# Mutations in an antibody Fv against an EthD family reductase

The site on the EthD family reductase from Arthrobacter zhangbolii posed a problem of mixed chemistry. Its largely helical surface interleaves alanines and leucines with amides and acids, so a binder must cover nonpolar patches without stranding polar groups away from water.

Target sequence: MHTLVVLYGHPLDHDAFRTHFTTVHLPLARNIPGIRGFRHSHRLTAPEGTAPYFALFEADFDDEPAMQEAMTTAEGQLANADIPNFASGGVTVFTYRR

Starting Fv: VH: EVKLEESGGGLVQPGGSMKLSCAASGFFFSWYIMDWVRQSPEKGLEWVAEIETKARNYAIHYAESVKGRFTVSRDDSKSSVYLQMNSLRAEDTGIYYCSGGVFVYWGQGTLVTVSA VL: QVVLTQSPGIMSASPGEKVTITCSASSSVVGIYWFQQKPGTSPKLWIYSTSNLMSGVPARFRGSGSGTSYSLTISRMEAEDAATYYCQQRQYGTITFGGGTKLEIK

Predicted complex (target, then binder):
């Protein structure tokens, strides 16, 4: 199992981010072939102060080759291309094996 | 936001060569599959070439009509993709678009005219 | 290579009419992409993977089909829908477009 992680920095407009993320971006991401499961939140907290990131997305794939293949599909490319429409605080992307 | 701007088009004689450039602005350029598509009144839209991302080892695909004559390349550090066109023919005349993200983003196009 | 044949080549529709544009593939494909192009502008991806509307595309548009037979439908024509529509297939690294359908408003 191989997991893709996207961390979103704090955007200029929190409500606009939440609306676009839930109504546009997540439906695009759900169409990506080969996703075995995914998790997300736009309500991150920290023990004190503001969390260092605003939102989190994770997607599971069978393995790293399956993840790479999914990102080359039309659906994967469309999901990537949507990020600039709402992610004014930037993104940090990494993966891990579990 | 991603913007794409093609350049390098113009008039060229049959058998000549020309290099097109496409400059992107916005972040994540290295994540996008990039394509060249041309358009003419006679043929409409015609896919020309594709270059994939670093994760896919920059794999390249060509339409049969241009194989051996055209070379696509990219430079992620400059957010740019290129099309080297050699042995040009009259049927290569058209507006050449740079497109990214599996045809999500399009430039405005650059005109290539192949005429004696 | 897969040849896409669009029908009709040109059509007109009055406001409020239902419009159907067809795209026929020479062999079975797994899905079709639709593009809208207005004069003097670049094509826009309109419908992806047969039936999914791009963000900002009006709900009156619908894509459908499978195998070799696909269509784009506008439930109620509006003046802003006048454009040329292209279908595209993208299977096995081979990409082809249909010849286009010019849709005019009466």
């Amino acid at each position: 199992m191989h997991t893709l992680v996207v961390l979103y920095g704090h955007p200029l407009d929190h409500d606009a981010f939440r609306t676009h993320f839930t109504t546009v971006h997540l439906p695009l991401a759900r169409n990506i072939p080969g996703i075995r499961g995914f998790r997300h939140s736009h309500r991150l907290t920290a023990p004190e102060g503001t969390a260092p990131y605003f939102a989190l997305f994770e997607a599971d794939f069978d393995d790293e080759p399956a993840m790479q293949e999914a990102m080359t599909t039309a659906e994967g490319q469309l999901a990537n291309a949507d990020i600039p429409n709402f992610a004014s605080g930037g993104v940090t992307v990494f993966t891990y094996r579990r | 936001e991603v913007k794409l701007e093609e350049s390098g088009g113009g008039l060229v004689q049959p058998g000549g060569s020309m290099k097109l450039s496409c400059a992107a602005s916005g972040f994540f350029f290295s994540w996008y599959i990039m394509d060249w598509v041309r358009q003419s009144p006679e043929k409409g839209l015609e896919w020309v070439a594709e270059i994939e991302t670093k994760a896919r080892n920059y794999a390249i695909h060509y339409a049969e009509s241009v194989k051996g004559r055209f070379t696509v390349s990219r430079d992620d550090s400059k957010s740019s993709v290129y099309l080297q066109m050699n042995s040009l023919r009259a049927e290569d005349t058209g507006i050449y678009y740079c497109s990214g993200g599996v045809f999500v983003y399009w430039g405005q196009g650059t005109l290539v005219t192949v005429s004696a | 290579q897969v040849v896409l044949t669009q029908s009709p080549g040109i059509m007109s529709a009055s406001p409020g009419e239902k419009v159907t544009i067809t795209c026929s593939a020479s062999s079975s494909v797994v899905g079709i992409y639709w593009f809208q192009q207005k004069p003097g502008t670049s094509p826009k991806l309109w419908i992806y993977s047969t039936s999914n509307l791009m963000s900002g595309v009006p709900a009156r548009f619908r894509g459908s089909g499978s195998g070799t037979s696909y269509s784009l439908t506008i439930s109620r024509m509006e003046a802003e829908d006048a454009a040329t529509y292209y279908c595209q297939q993208r299977q096995y690294g081979t990409i082809t477009f249909g010849g286009g359908t010019k849709l005019e408003i009466k």

All structures and binding outcomes were computer predictions, not measurements. Binder residues carry VH or VL, target residues have no prefix, and numbering is sequential along each chain. Each round mutated the incumbent, the best design up to that point.

## Round 1

In this binder, VH I33→F + VH V102→N was predicted to reduce binding sharply. VH I33 had rested against T72 and Q77, with a backbone hydrogen bond to Q77, while VH V102 covered A74 and Q77. The variant could not be placed reliably, perhaps because of added bulk or polarity around Q77.

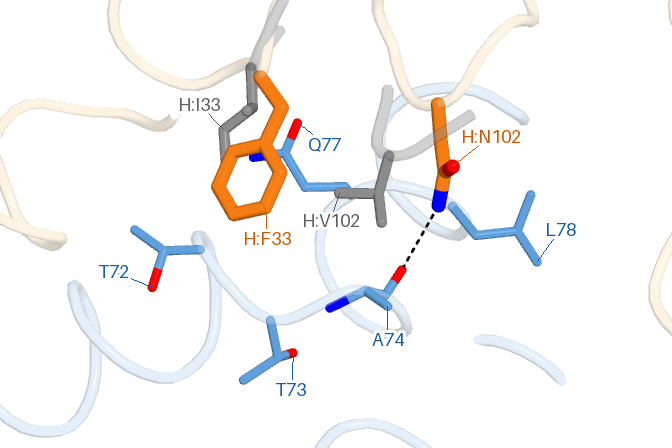
VH V102→N and VH I33→F near T72, A74 and Q77, with old side chains gray, new ones orange and target residues blue. Dashes in these pictures mark polar contacts in a single prediction; the description keeps to bonds found in a majority of the models.

## Round 2

VH F28→G + VH I33→R + VH E52→T was expected to weaken the complex greatly. It removed a CDR-H1 ring lying on I83, P84 and V91, put a charge beside T72 and Q77, and shortened a side chain that grazed T72. No dependable structure emerged, and the effects could not be separated.

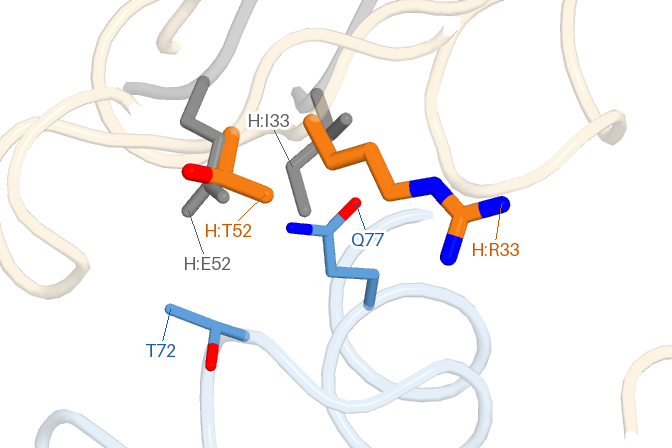
VH I33→R and VH E52→T beside T72 and Q77.

## Round 3

VH Y32→M seemed to leave predicted affinity intact and was not retained. The CDR-H1 tyrosine had covered N80 and A81, whereas methionine only brushed Q77 and N80. Elsewhere, VH W31 gained contact with L4, and VL S49 lost its hydrogen bond to E75. Gains and losses may have cancelled.

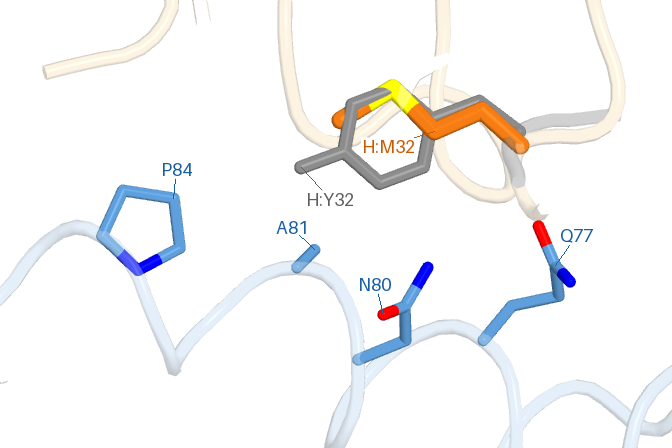
VH Y32→M near Q77, N80, A81 and P84.

## Round 4

The main finding for VH W31→Y was a much weaker predicted interaction. This CDR-H1 tryptophan had spanned N80, I83 and V93 and made a backbone hydrogen bond to Q77. The variant's placement was uncertain, suggesting that a smaller, more polar ring could not bridge helix and strand as the indole did.

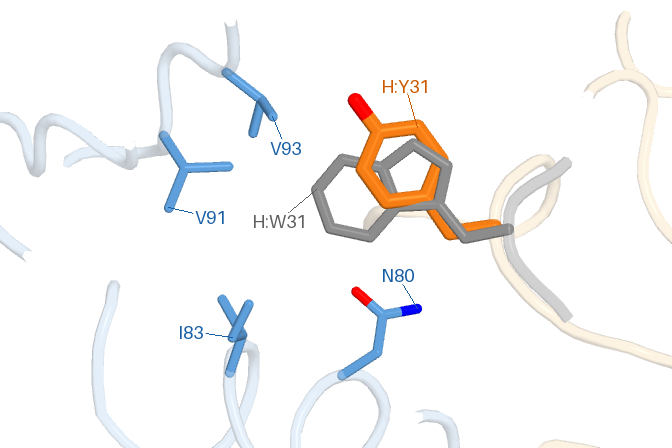
VH W31→Y among N80, I83, V91 and V93.

## Round 5

VH G101→H + VH Y105→I + VL S55→M rated as a heavy loss for predicted binding. In CDR-H3, VH Y105 had contacted A81 and hydrogen-bonded to its backbone, which an isoleucine side chain cannot do. VH G101 and VL S55 had skimmed Q77 and V24, respectively. Crowding there was also possible, but no reliable complex was available to show it.

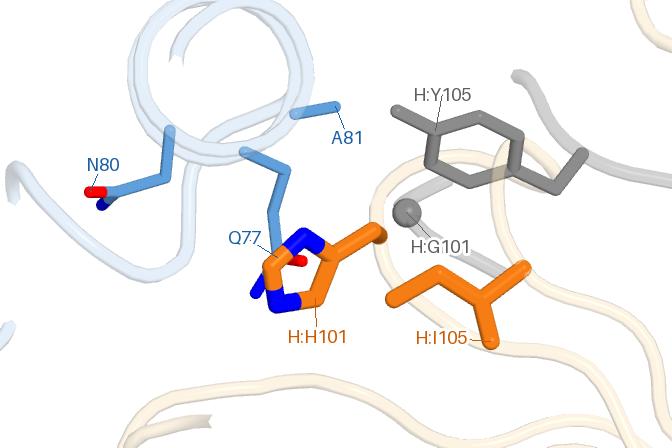
VH G101→H and VH Y105→I near Q77, N80 and A81.

## Round 6

In this Fv, VH R56→Y + VH Y105→F greatly reduced computed binding. The CDR-H2 arginine had formed a salt bridge with E69 and leaned on T72. Losing either its charge or the VH Y105 hydroxyl directed at A81 might explain why no clear binding mode remained.

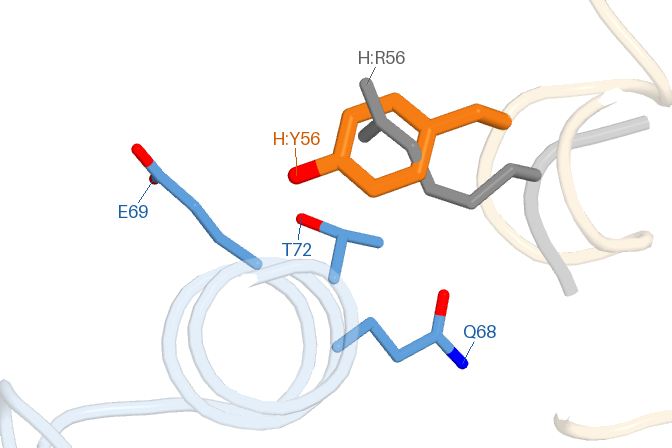
VH R56→Y beside Q68, E69 and T72.

## Round 7

VH E52→P + VH V104→L was expected to weaken the complex. VH V104 had fitted against L78 and A81, while VH E52 hardly reached T72. Leucine may have overfilled its space, or proline distorted CDR-H2, but the bound arrangement was too uncertain to tell.

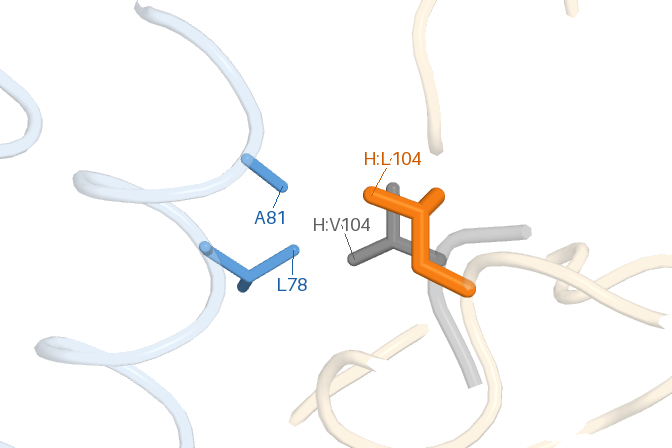
VH V104→L against L78 and A81.

## Round 8

VH R56→N + VH V102→H + VL N52→Q appeared to diminish predicted affinity severely. It removed the charge paired with E69, put a polar ring beside A74 and Q77, and lengthened a residue at the fringe of N31. No convincing complex formed, and the starting design remained the incumbent.

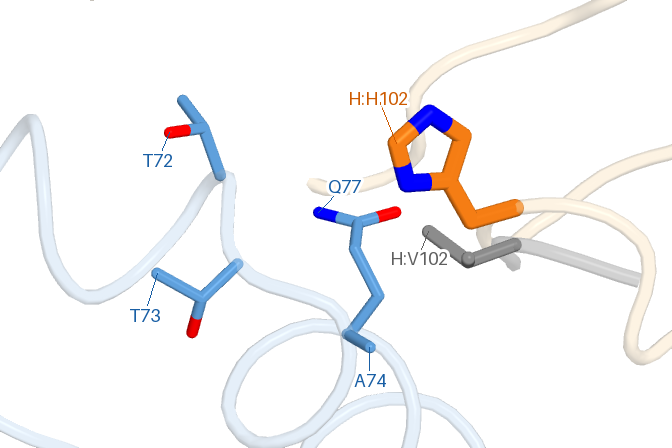
VH V102→H near T72, T73, A74 and Q77.

## Round 9

The central result for VH Y32→F + VH T53→V was a much stronger predicted interaction, and both were carried forward. Phenylalanine kept the packing on N80 and A81 without a hydroxyl. Valine lightly touched T72, where threonine had made no lasting contact. Both removed polar groups, plausibly easing burial, though this round did not apportion the gain.

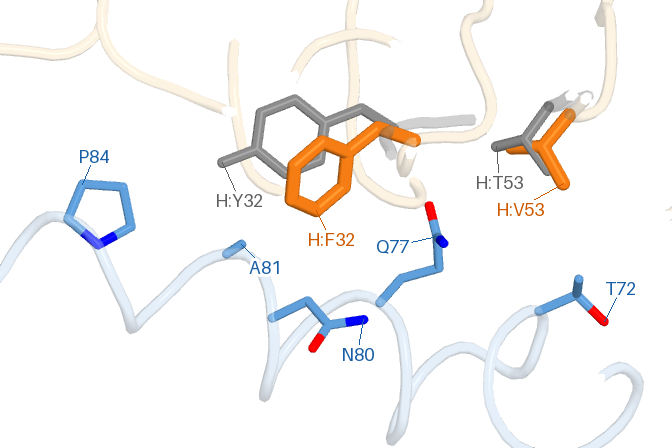
VH Y32→F and VH T53→V near T72, N80 and A81.

## Round 10

VH E52→N ranked as a large gain for predicted binding and joined the incumbent. Glutamate had by then no stable target contact, and asparagine only grazed T72, so contacts explained little. Removing a negative charge from the loop facing acidic E69 may have helped. Threonine and proline had also removed it, but with different shapes and alongside other mutations.

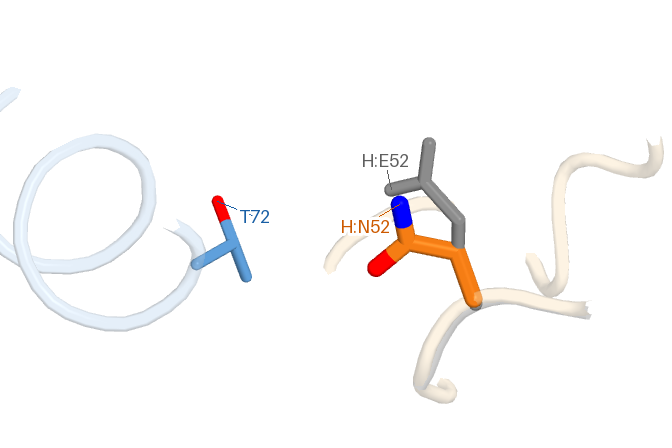
VH E52→N beside T72.

## Round 11

In this background, VH I33→L + VH N52→D + VL Y33→I cut modelled binding sharply. Leucine preserved the contacts with T72 and Q77, aspartate still grazed T72, and VL I33 gave up the tyrosine's marginal contact with A74. Such small differences did not account for the drop, although a penalty for restored negative charge would agree with round 10.

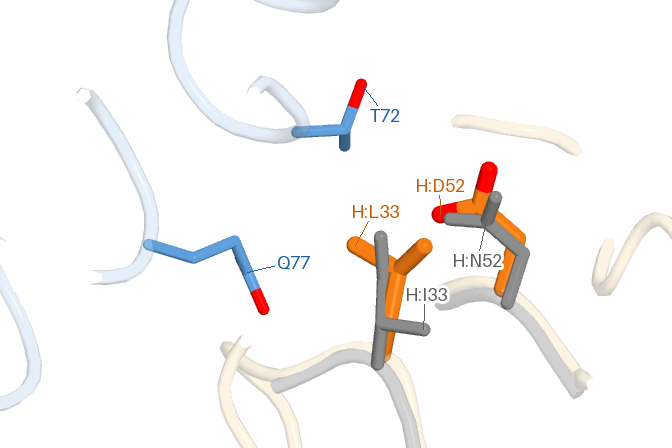
VH I33→L and VH N52→D beside T72 and Q77.

## Round 12

VH F32→N + VH R56→Y was expected to destabilize the complex greatly. It removed the ring covering N80 and A81, together with an arginine that by then both packed against and hydrogen-bonded to T72. The variant had no trustworthy placement, and either loss could have been responsible.

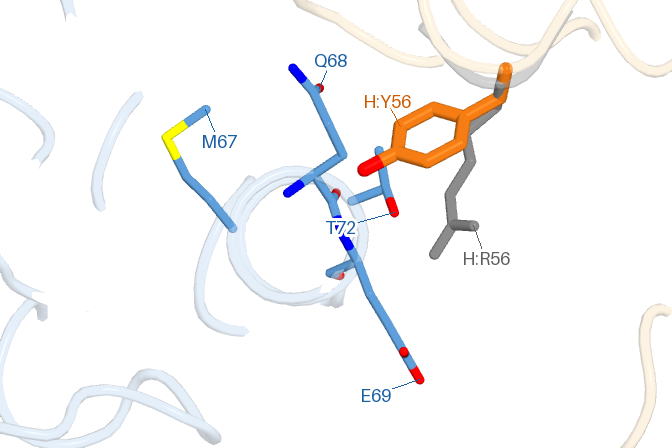
VH R56→Y near Q68, E69 and T72, with the variant laid onto the earlier design's pose.

## Round 13

VH R56→K + VH V102→I + VL G31→V seemed to enhance predicted affinity, and all three entered the incumbent. Lysine stayed against T72 but exchanged the hydrogen bond for a salt bridge to E69. Isoleucine retained A74 and Q77, perhaps filling that space better with its extra carbon. Neither VL G31 nor VL V31 engaged the target consistently. Individual contributions were unresolved.

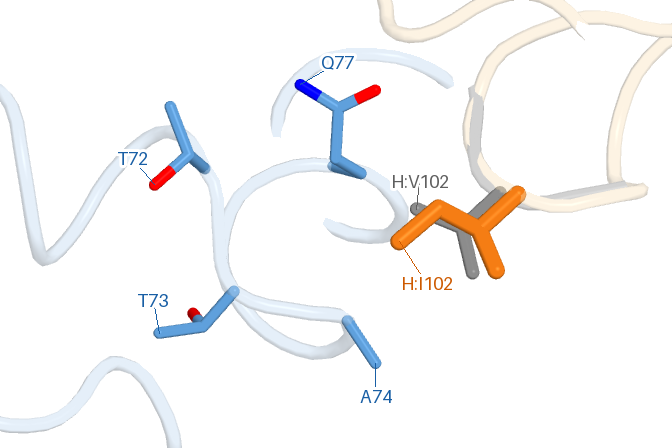
VH V102→I near T72, T73, A74 and Q77.

## Round 14

The key result for VH F32→Y was a far weaker predicted interaction. Tyrosine kept the packing on N80 and A81 and even added a hydrogen bond to the N80 backbone. That bond may not have repaid the cost of stripping water from the hydroxyl. On this reading, methionine had broken even in round 3 by shedding both a costly hydroxyl and a useful ring.

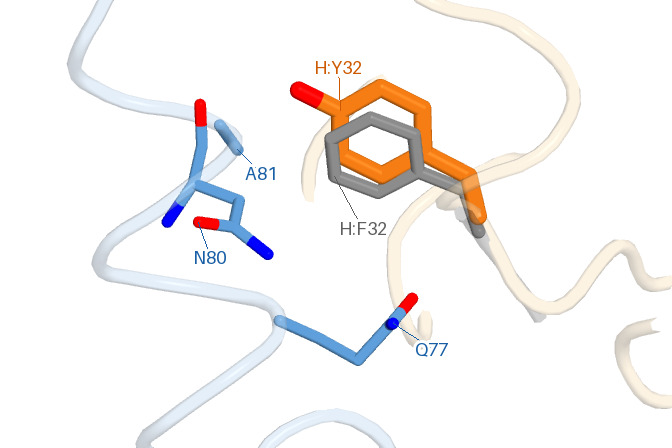
VH F32→Y beside Q77, N80 and A81.

## Round 15

VH F28→M + VH F32→S + VH I102→V counted as a loss for predicted binding. Methionine contacted V93 instead of V91, serine merely skimmed Q77 and N80, and valine kept Q77 but lost A74. VH W31 traded N80 for M71, and VH V104 lost L78. Thinner packing along the helix was a likely cause.

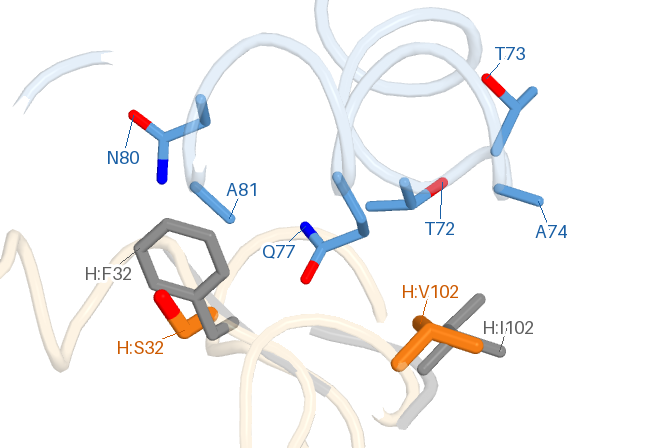
VH I102→V and VH F32→S near A74, Q77, N80 and A81.

## Round 16

In this binder, VH V53→H + VL S55→L greatly reduced predicted binding. Histidine replaced a glancing contact with a hydrogen bond to T72, leucine lay on V24 as serine had, and VL Y48 lost its packing on L28. The larger side chains may have unseated the Fv, but neither was tested alone.

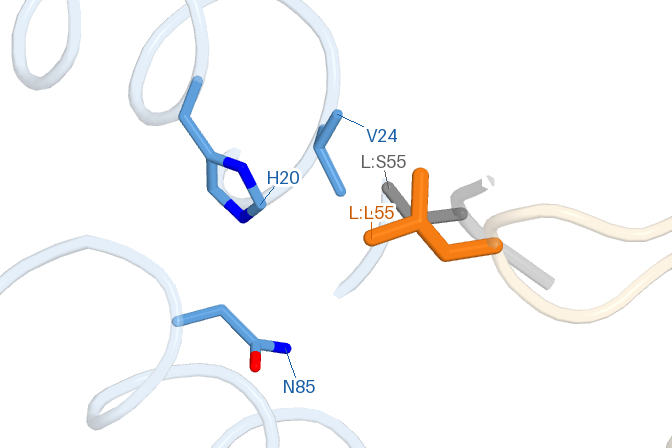
VL S55→L near H20, V24 and N85.

## Final design and target preferences

The best design came from round 13 and was predicted to bind far better than the start. It carried VH Y32→F + VH E52→N + VH T53→V + VH R56→K + VH V102→I + VL G31→V.

Final Fv: VH: EVKLEESGGGLVQPGGSMKLSCAASGFFFSWFIMDWVRQSPEKGLEWVAEINVKAKNYAIHYAESVKGRFTVSRDDSKSSVYLQMNSLRAEDTGIYYCSGGIFVYWGQGTLVTVSA VL: QVVLTQSPGIMSASPGEKVTITCSASSSVVVIYWFQQKPGTSPKLWIYSTSNLMSGVPARFRGSGSGTSYSLTISRMEAEDAATYYCQQRQYGTITFGGGTKLEIK

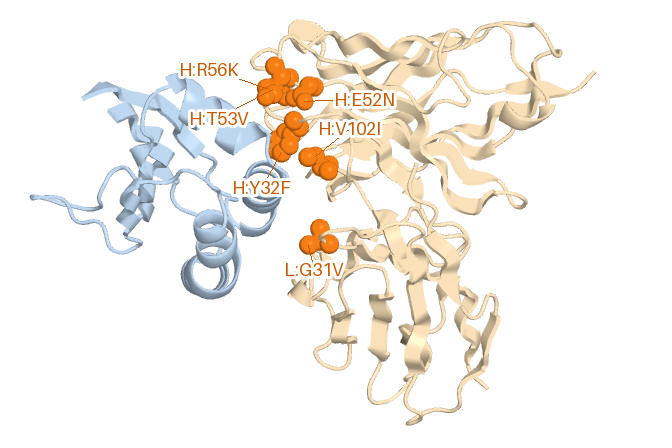
The final complex, with the target pale blue, the binder pale orange and side chains that differ from the start as orange spheres.

The predictions favored close, mostly nonpolar packing along the helix bearing A74, Q77, N80 and A81. Single mutations gave the clearest support to the broad ring of VH W31, the hydroxyl-free ring of VH F32 and the neutral amide of VH N52. Combined mutations suggested branched aliphatic side chains at VH 33, 53, 102 and 104, a cation at VH 56 facing E69, and tyrosine at VH 105 for the A81 backbone. VH F28 on V91, VL Y48 and VL M54 around L78, and VL S55 on V24 extended the interface.

The predictions disfavored tyrosine at VH 31 or 32 and, less directly, an acid at VH 52, polar side chains at VH 102 and extra bulk at VL 55. An added hydrogen bond did not by itself signal better predicted binding.